# Substitutions in an Antibody Fv Directed at Integration Host Factor Subunit Beta

Target, bacterial integration host factor subunit beta: MTKSELISRLAARFPQLVTKDAELSVKMILDAMAKSLTEGQRIEIRGFGSFDLNYRPPRIGRNPKSGEKVHVPEKYVPHFKAGKEMRERVDYQKD

Starting Fv, numbered sequentially along each chain: VH: QVQLVQSGAELKKPGSSVKVSCKASGYTFTDYSMNWVKQAPGQGLEWIGRIFPHDGITHYNQDFKDKATLTVDKSTNTAYMELSSLRSEDTAVYYCARNVDNRLLDWGQGTLVTVSS VL: DIQMTQSPSTLSASVGDRVTITCKASENVRNYLSWYQQKPGKAPKLLIYGASTLQTGVPSRFSGSGSGTDFTLTISSLQPDDFATYYCGQNRGLLVTFGQGTKVEVK

Backbone model:
Amino acid sequence: MTKSELISRLAARFPQLVTKDAELSVKMILDAMAKSLTEGQRIEIRGFGSFDLNYRPPRIGRNPKSGEKVHVPEKYVPHFKAGKEMRERVDYQKD
Amino acid sequence: QVQLVQSGAELKKPGSSVKVSCKASGYTFTDYSMNWVKQAPGQGLEWIGRIFPHDGITHYNQDFKDKATLTVDKSTNTAYMELSSLRSEDTAVYYCARNVDNRLLDWGQGTLVTVSS
Amino acid sequence: DIQMTQSPSTLSASVGDRVTITCKASENVRNYLSWYQQKPGKAPKLLIYGASTLQTGVPSRFSGSGSGTDFTLTISSLQPDDFATYYCGQNRGLLVTFGQGTKVEVK
Repeated sequence: MTKSELISRLAARFPQLVTKDAELSVKMILDAMAKSLTEGQRIEIRGFGSFDLNYRPPRIGRNPKSGEKVHVPEKYVPHFKAGKEMRERVDYQKD
Repeated sequence: QVQLVQSGAELKKPGSSVKVSCKASGYTFTDYSMNWVKQAPGQGLEWIGRIFPHDGITHYNQDFKDKATLTVDKSTNTAYMELSSLRSEDTAVYYCARNVDNRLLDWGQGTLVTVSS
Repeated sequence: DIQMTQSPSTLSASVGDRVTITCKASENVRNYLSWYQQKPGKAPKLLIYGASTLQTGVPSRFSGSGSGTDFTLTISSLQPDDFATYYCGQNRGLLVTFGQGTKVEVK
């Protein structure tokens, strides 16, 4: 599911929202989440999961096609951890 | 040996701009973010922002978003901070500092910028 | 913005004293807390990172403790070289915030 698909589903479910309002709502939610992570806050959504920033130090990797060494600089990456309810919803077994 | 060598002291008039340089050596310049810190006379440390040299992405303290512009020149391993529309409260020592493993480990010697009418 | 509050602002001490400086964050910063030492006319020097990890080359009389919002820098036996100003700094995310500083002076 893409951002555009999410906006379309939201607009379709709530006829009182024009498409522009649905777009702004999704953008505001995503911007608020991004701002929180940038400021070092954890995002917790009960029943869903949590987001945090993980630091990755610089390293030397390899180009898988050429085998040449590639410098990978330091970066901060968002990391999602699924909550218990989310893990149970996606981890269903037939045995 | 990591070294961060900053440009010399600046004396500026209100309303002008200044560009402070920070030349890095002894490490892979594009691997680590460069940070800038302000210290007004007799005051504490205030973080201005950071820049990731490999792609030029910046993050700013909200208080400095309209005051400071951070750039890099990868060919000379040099970071720059430009301060615009200088006022007397911009008088301070400005430091560059390299982030290493989520800490400000290496610091430049500082650059005094004095703004006087 | 995460605010960092240090106490005391100024501390008078003698060589040999145990010195304790505190730093309080307005929000949980987990262990993303560093301590810096600064002498007049010099750049800050990193002492402690990750709340409690001693930077290479820093004397073992320095120690850090705490997590979340409350942090402490301790100098177990103050030496003449330790008269300086100390700053805490949080770096949980991509933004950095410093405390206002604690000046350690000769009594």

All structures and binding effects were predicted by computation, and none was measured in an experiment.

## 1. Heavy Asn99→His

The first candidate, heavy Asn99→His in CDR-H3, was predicted to be strongly deleterious. In the parent, here the starting Fv, Asn99 formed hydrogen bonds with target Glu74 and Tyr76. The candidate could not be placed reliably on the target, so the contacts offered no explanation. The larger ring may have fitted poorly among the neighbors it had in this parent.

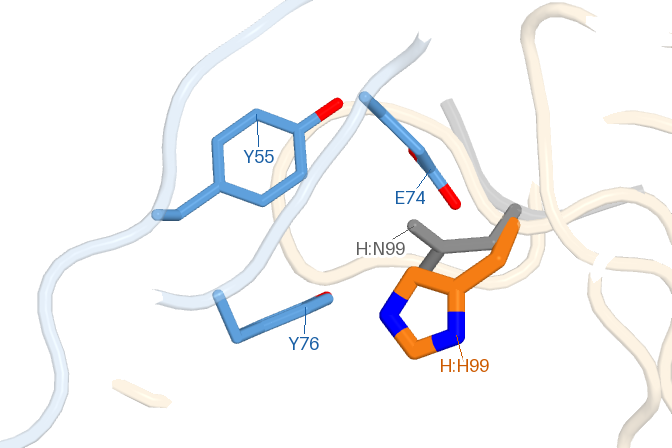
Heavy Asn99→His overlaid on the parent's pose, with the old side chain in gray, the new one in orange and target Tyr55, Glu74 and Tyr76 in blue. Only one of the repeated predictions is pictured each time, with dashes for its possible hydrogen bonds; the discussion ignores those that don't recur across predictions.

## 2. Heavy Asp101→Arg

Heavy Asp101→Arg was predicted to be neutral, and the parent was retained. The backbone of this CDR-H3 residue had hydrogen-bonded to target Tyr55, whereas arginine packed against it. Heavy Asn102 lost its hydrogen bond to target Tyr76, and light Arg30 came near the similarly charged target Arg42. The new packing may have offset these costs.

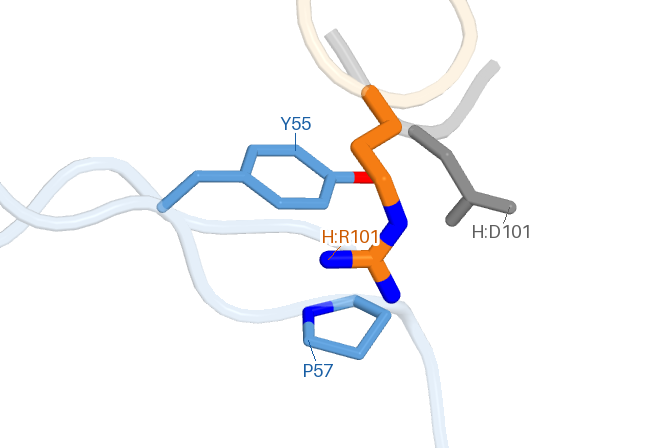
Heavy Asp101→Arg beside target Tyr55 and Pro57.

## 3. Heavy Phe52→Asp

The CDR-H2 substitution heavy Phe52→Asp was far inferior by the score. Phenylalanine had packed against target Glu74 and Tyr76, and with aspartate no dependable binding geometry emerged. Removing the ring probably cost useful surface while bringing a negative charge close to Glu74.

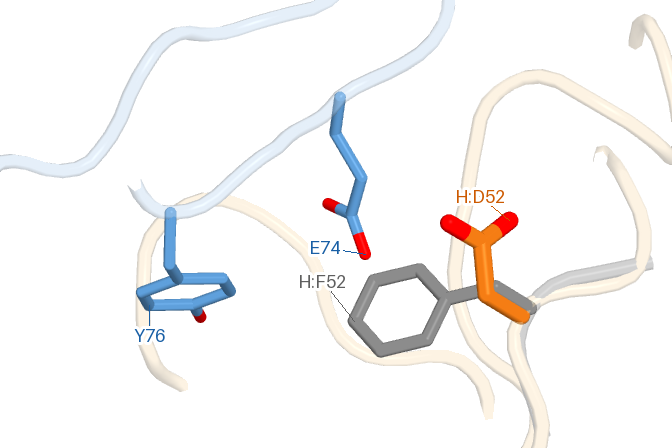
Heavy Phe52→Asp superimposed on the parent's pose, with target Glu74 and Tyr76.

## 4. Light Leu94→Phe

Light Leu94→Phe was predicted to be deleterious. In CDR-L3, Leu94 made a backbone-to-backbone hydrogen bond with target Thr38 and packed against target Thr38, Leu53 and Tyr76. The candidate's placement was uncertain. Phenylalanine is also hydrophobic, but its larger, flat ring may not have matched a site that accommodated a branched side chain.

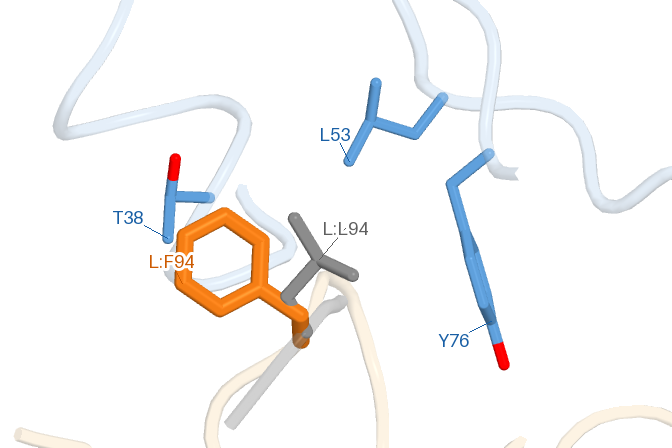
Light Leu94→Phe overlaid on the parent's pose, with target Thr38, Leu53 and Tyr76.

## 5. Light Leu94→Ser

A second substitution at this position, light Leu94→Ser, was far inferior to the parent by the score. Again the modelled complex was unreliable. Small, polar serine was probably unable to cover the nonpolar surface that leucine had buried on target Thr38, Leu53 and Tyr76.

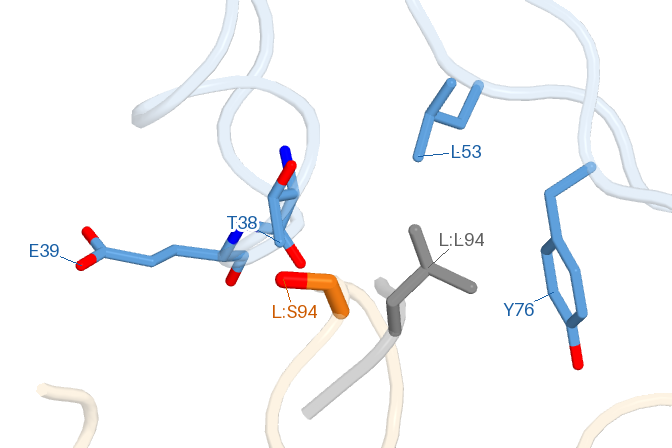
Light Leu94→Ser set on the parent's pose, with target Thr38, Glu39, Leu53 and Tyr76.

## 6. Heavy Asn102→His and light Arg92→Val

Together, heavy Asn102→His and light Arg92→Val were predicted to be beneficial, and this candidate became the parent. In CDR-H3, Asn102 had packed against target Tyr55 and Tyr76 and hydrogen-bonded to the latter. Histidine kept only the Tyr55 packing. In CDR-L3, Arg92 had rested on target Gly40 and hydrogen-bonded to its backbone, whereas valine merely grazed target Glu39, Gly40 and Gln41.

Nearby, the backbone of light Asn28 gained a hydrogen bond to target Gln41, while light Glu27 approached the like charge of target Glu39. These mixed changes did not readily explain the improvement, and neither substitution could be credited alone.

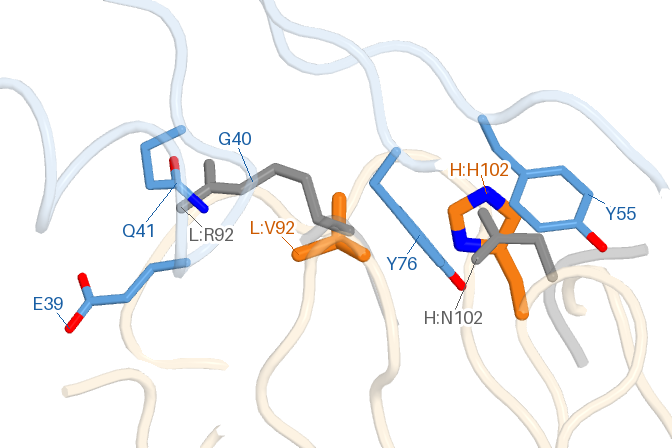
Light Arg92→Val and heavy Asn102→His, with target Glu39, Gly40, Gln41, Tyr55 and Tyr76.

## 7. Heavy His54→Tyr and light Gly93→Pro

The candidate combining heavy His54→Tyr with light Gly93→Pro was predicted to be strongly deleterious. His54 in CDR-H2 had packed against target Pro73, and Gly93 in CDR-L3 had lightly brushed target Thr38, Glu39, Gly40, Leu53 and Tyr76. No trustworthy complex was obtained. Proline restricts the backbone and could have distorted the loop beside light Leu94, but the bulkier tyrosine might equally have been responsible.

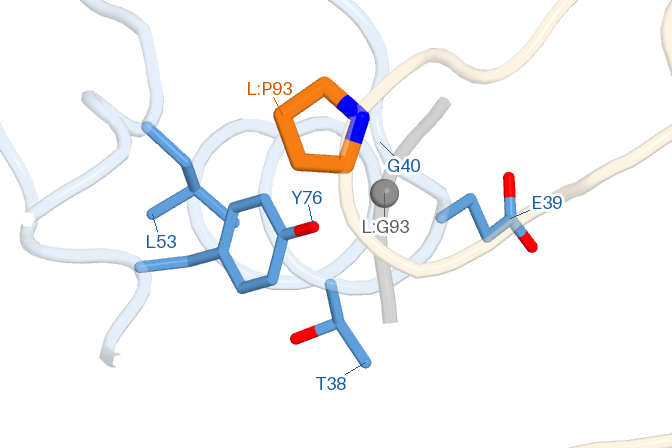
Light Gly93→Pro near target Thr38, Glu39, Gly40, Leu53 and Tyr76.

## 8. Heavy Thr28→Leu

Heavy Thr28→Leu left the score essentially unchanged and was not carried forward. Both side chains packed against target His71 from CDR-H1. This contact apparently needed no hydroxyl group and gained little from extra hydrophobic bulk.

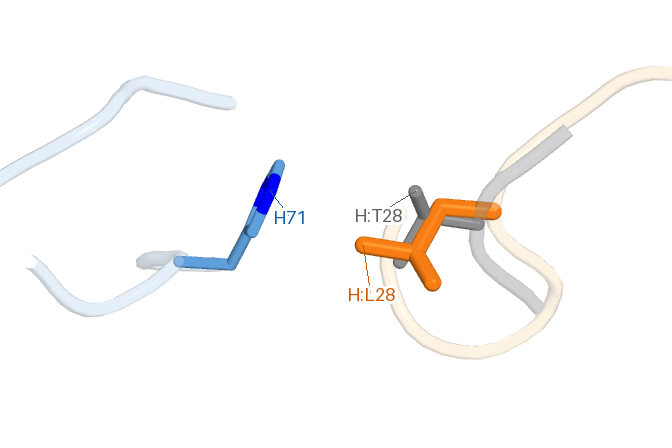
Heavy Thr28→Leu next to target His71.

## 9. Heavy Phe52→Tyr

Heavy Phe52→Tyr was inferior by the score. Tyrosine still packed against target Glu74 but lost the contact with target Tyr76. Heavy His102 now packed on Tyr76 and light Val92 on target Gly40, evidently without making up the difference. Together with the aspartate result, this suggested that the site favored a wholly nonpolar ring.

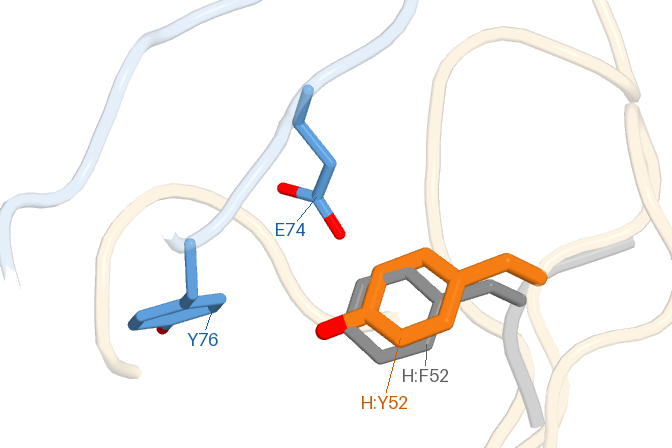
Heavy Phe52→Tyr with target Glu74 and Tyr76.

## 10. Light Glu27→Lys

The charge reversal light Glu27→Lys was predicted to be beneficial and was adopted into the parent. In CDR-L1, Glu27 had lain close to target Glu39, pairing two negative charges. Lysine formed a salt bridge with Glu39 and also packed against target Gln41. Turning a repulsion into an attraction was the likely source of the gain.

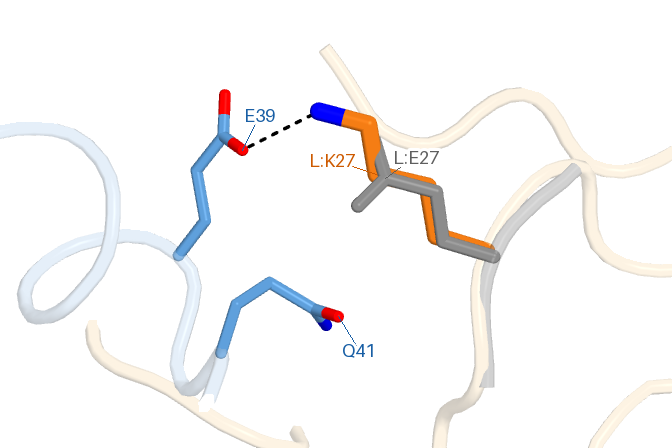
Light Glu27→Lys with target Glu39 and Gln41.

## 11. Heavy Arg50→Gln

Heavy Arg50→Gln in CDR-H2 was predicted to be deleterious. The parent's arginine hydrogen-bonded to target Tyr76, whereas glutamine made no persistent contact with the target. The backbone hydrogen bond from heavy Asp101 to target Tyr55 also disappeared. Glutamine can form hydrogen bonds, but it probably lacked the reach needed here.

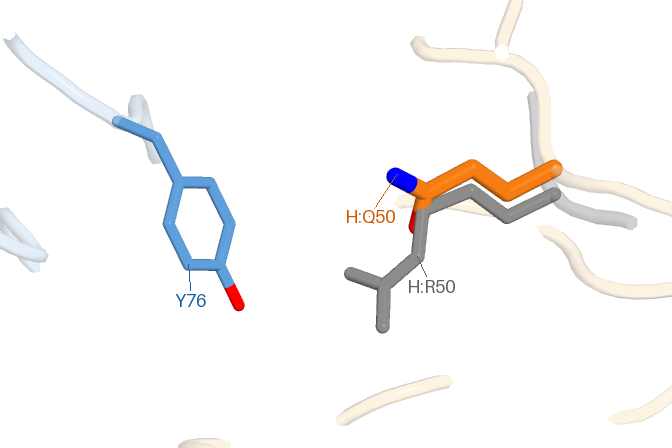
Heavy Arg50→Gln beside target Tyr76.

## 12. Light Leu94→Ser

Introduced into the current parent, light Leu94→Ser was far inferior by the score. This time the contacts could be examined. Serine preserved the backbone hydrogen bond and the packing with target Thr38 but lost target Leu53 and Tyr76, while light Ile2 gained packing against target Glu39. Since the backbone bond survived, the penalty most likely came from the missing hydrophobic side chain.

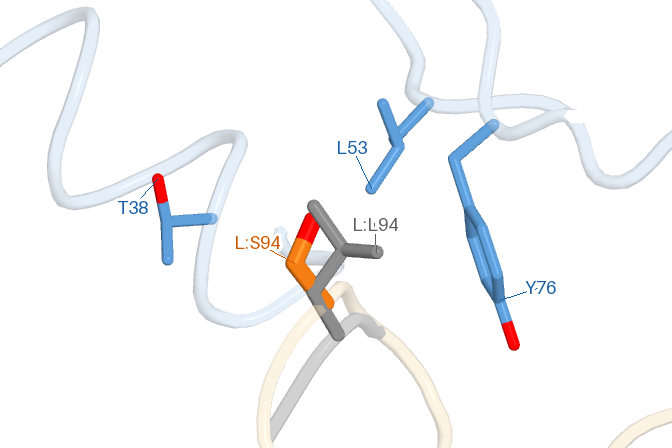
Light Leu94→Ser with target Thr38, Leu53 and Tyr76.

## 13. Heavy Asn99→His

Heavy Asn99→His, made in the current parent, was superior by the score and was carried forward. Asn99 had by now retained only its hydrogen bond to target Glu74. Histidine bonded to both Glu74 and Tyr76 and packed against target Tyr55. In addition, heavy Arg50 gained a salt bridge with Glu74 and packing against Tyr76.

The same substitution had been strongly deleterious in the first candidate, so its predicted effect depended on the background. The earlier replacement of heavy Asn102, which had itself bonded to Tyr76, may have opened the way for His99. The two light-chain substitutions were also present, however, so this link remained an inference.

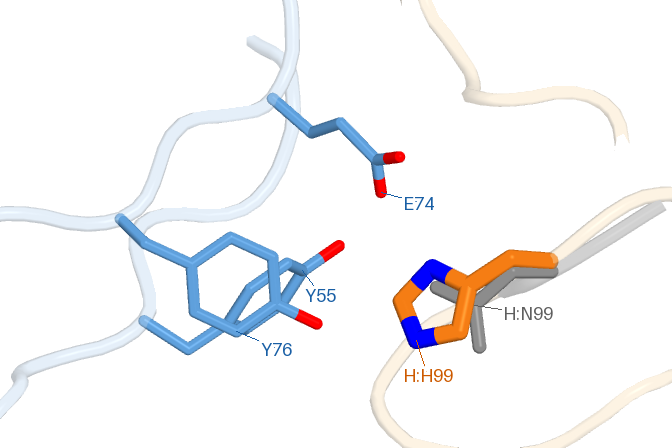
Heavy Asn99→His among target Tyr55, Glu74 and Tyr76.

## 14. Heavy Tyr32→Glu and light Leu94→Thr

A strongly deleterious effect was predicted for heavy Tyr32→Glu combined with light Leu94→Thr. In CDR-H1, Glu32 kept the packing that tyrosine had made against target Pro58, but it also lay against the acidic target Glu74. Thr94 retained the backbone bond to target Thr38, added a hydrogen bond to that residue's backbone and still contacted target Tyr76, yet it no longer packed against Thr38 or Leu53.

Heavy Arg50 lost its Glu74 salt bridge and Tyr76 packing, and heavy His99 lost its bond to Tyr76, although light Ile2 gained contact with target Glu39. Charge repulsion and reduced hydrophobic burial could both have contributed, and their effects were not separated.

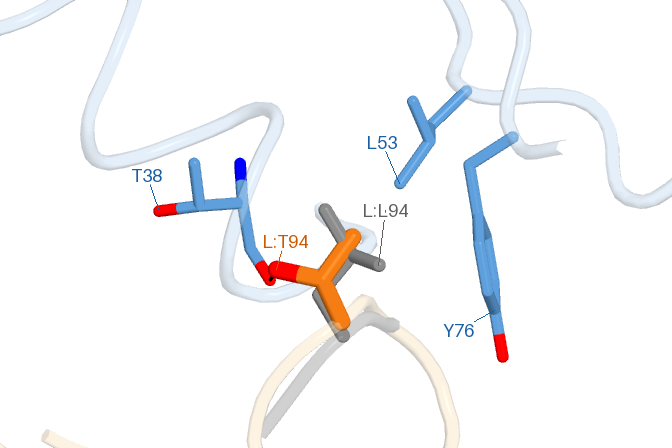
Light Leu94→Thr with target Thr38, Leu53 and Tyr76.

## 15. Heavy Arg50→Tyr and light Gly93→Lys

Heavy Arg50→Tyr with light Gly93→Lys was far inferior by the score. Arg50 had supplied a salt bridge to target Glu74 and both a hydrogen bond and packing to target Tyr76, while Gly93 only skimmed target Thr38, Glu39, Gly40 and Tyr76. The candidate had no reliable orientation on the target. Tyrosine could not supply the positive charge, and lysine may have crowded the loop, but the cause could not be assigned to either.

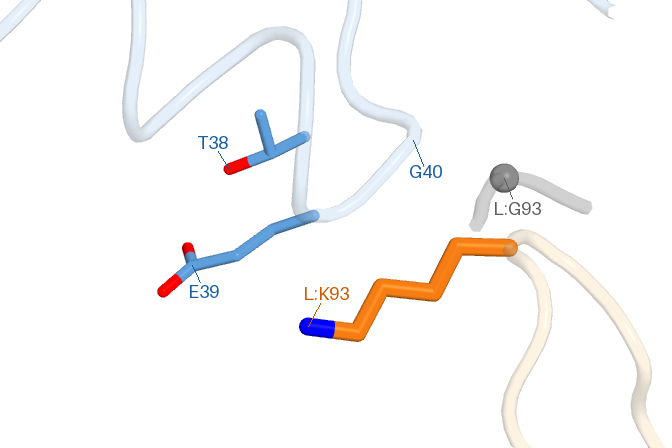
Light Gly93→Lys near target Thr38, Glu39 and Gly40.

## 16. Heavy Arg50→Trp and light Leu94→Ser

The pairing of heavy Arg50→Trp and light Leu94→Ser was predicted to be strongly deleterious, and the parent was kept. The substitutions removed the arginine that engaged target Glu74 and Tyr76 and the leucine that packed against target Thr38, Leu53 and Tyr76. The resulting complex was too uncertain to interpret. Serine alone had carried a large penalty in two earlier parents, so little could be concluded about tryptophan.

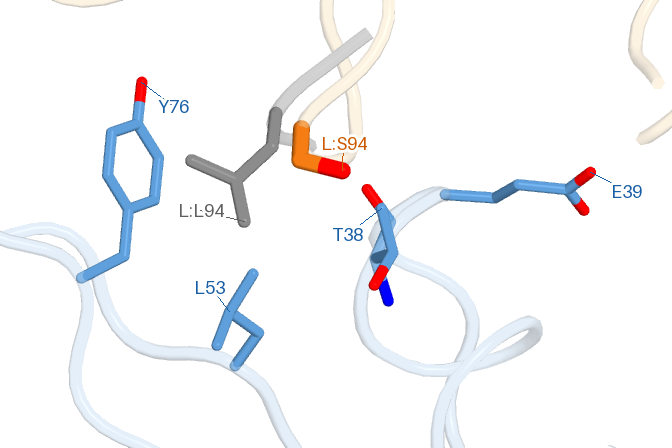
Light Leu94→Ser overlaid on the parent's pose, with target Thr38, Glu39, Leu53 and Tyr76.

## The resulting design and the target's preferences

Candidate 13 was the best overall, carrying heavy Asn99→His and Asn102→His with light Glu27→Lys and Arg92→Val. It was far superior to the starting Fv by the score, and its interface was predicted with confidence.

Final Fv: VH: QVQLVQSGAELKKPGSSVKVSCKASGYTFTDYSMNWVKQAPGQGLEWIGRIFPHDGITHYNQDFKDKATLTVDKSTNTAYMELSSLRSEDTAVYYCARHVDHRLLDWGQGTLVTVSS VL: DIQMTQSPSTLSASVGDRVTITCKASKNVRNYLSWYQQKPGKAPKLLIYGASTLQTGVPSRFSGSGSGTDFTLTISSLQPDDFATYYCGQNVGLLVTFGQGTKVEVK

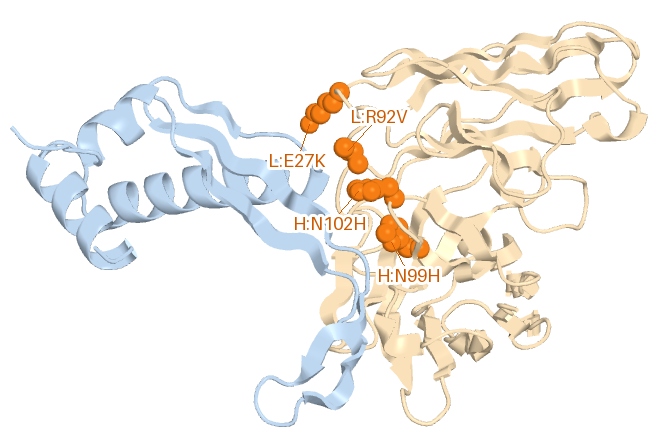
The whole final complex, with the target in pale blue, the binder in pale orange and the side chains that differ from the start as orange spheres.

The predictions favored a binder that surrounded target Glu74 and Tyr76 with complementary groups. Heavy Arg50 provided a long, positively charged side chain, heavy Phe52 a nonpolar ring, and heavy His99 hydrogen bonds to both residues, although His99 was favored only after the other three substitutions were in place. Heavy His99, Asp101 and His102 covered target Tyr55. Heavy Asp31 and Ser33 added hydrogen bonds to Glu74, but these positions were not varied.

On the light chain, the predictions favored leucine at position 94, whose size and branched hydrophobic shape appeared to suit target Thr38, Leu53 and Tyr76. They also favored a positive charge at position 27, opposite target Glu39, despite the nearby target Lys35. Heavy positions 28 and 101 each tolerated the one alternative tried.

The changes to avoid, according to the predictions, were a small polar or large aromatic residue at light 94, an acid or an added hydroxyl at heavy 52, and loss of the arginine at heavy 50. Replacing light Gly93, heavy Tyr32 or heavy His54 was disfavored only in paired substitutions, so the needs of those positions remained uncertain.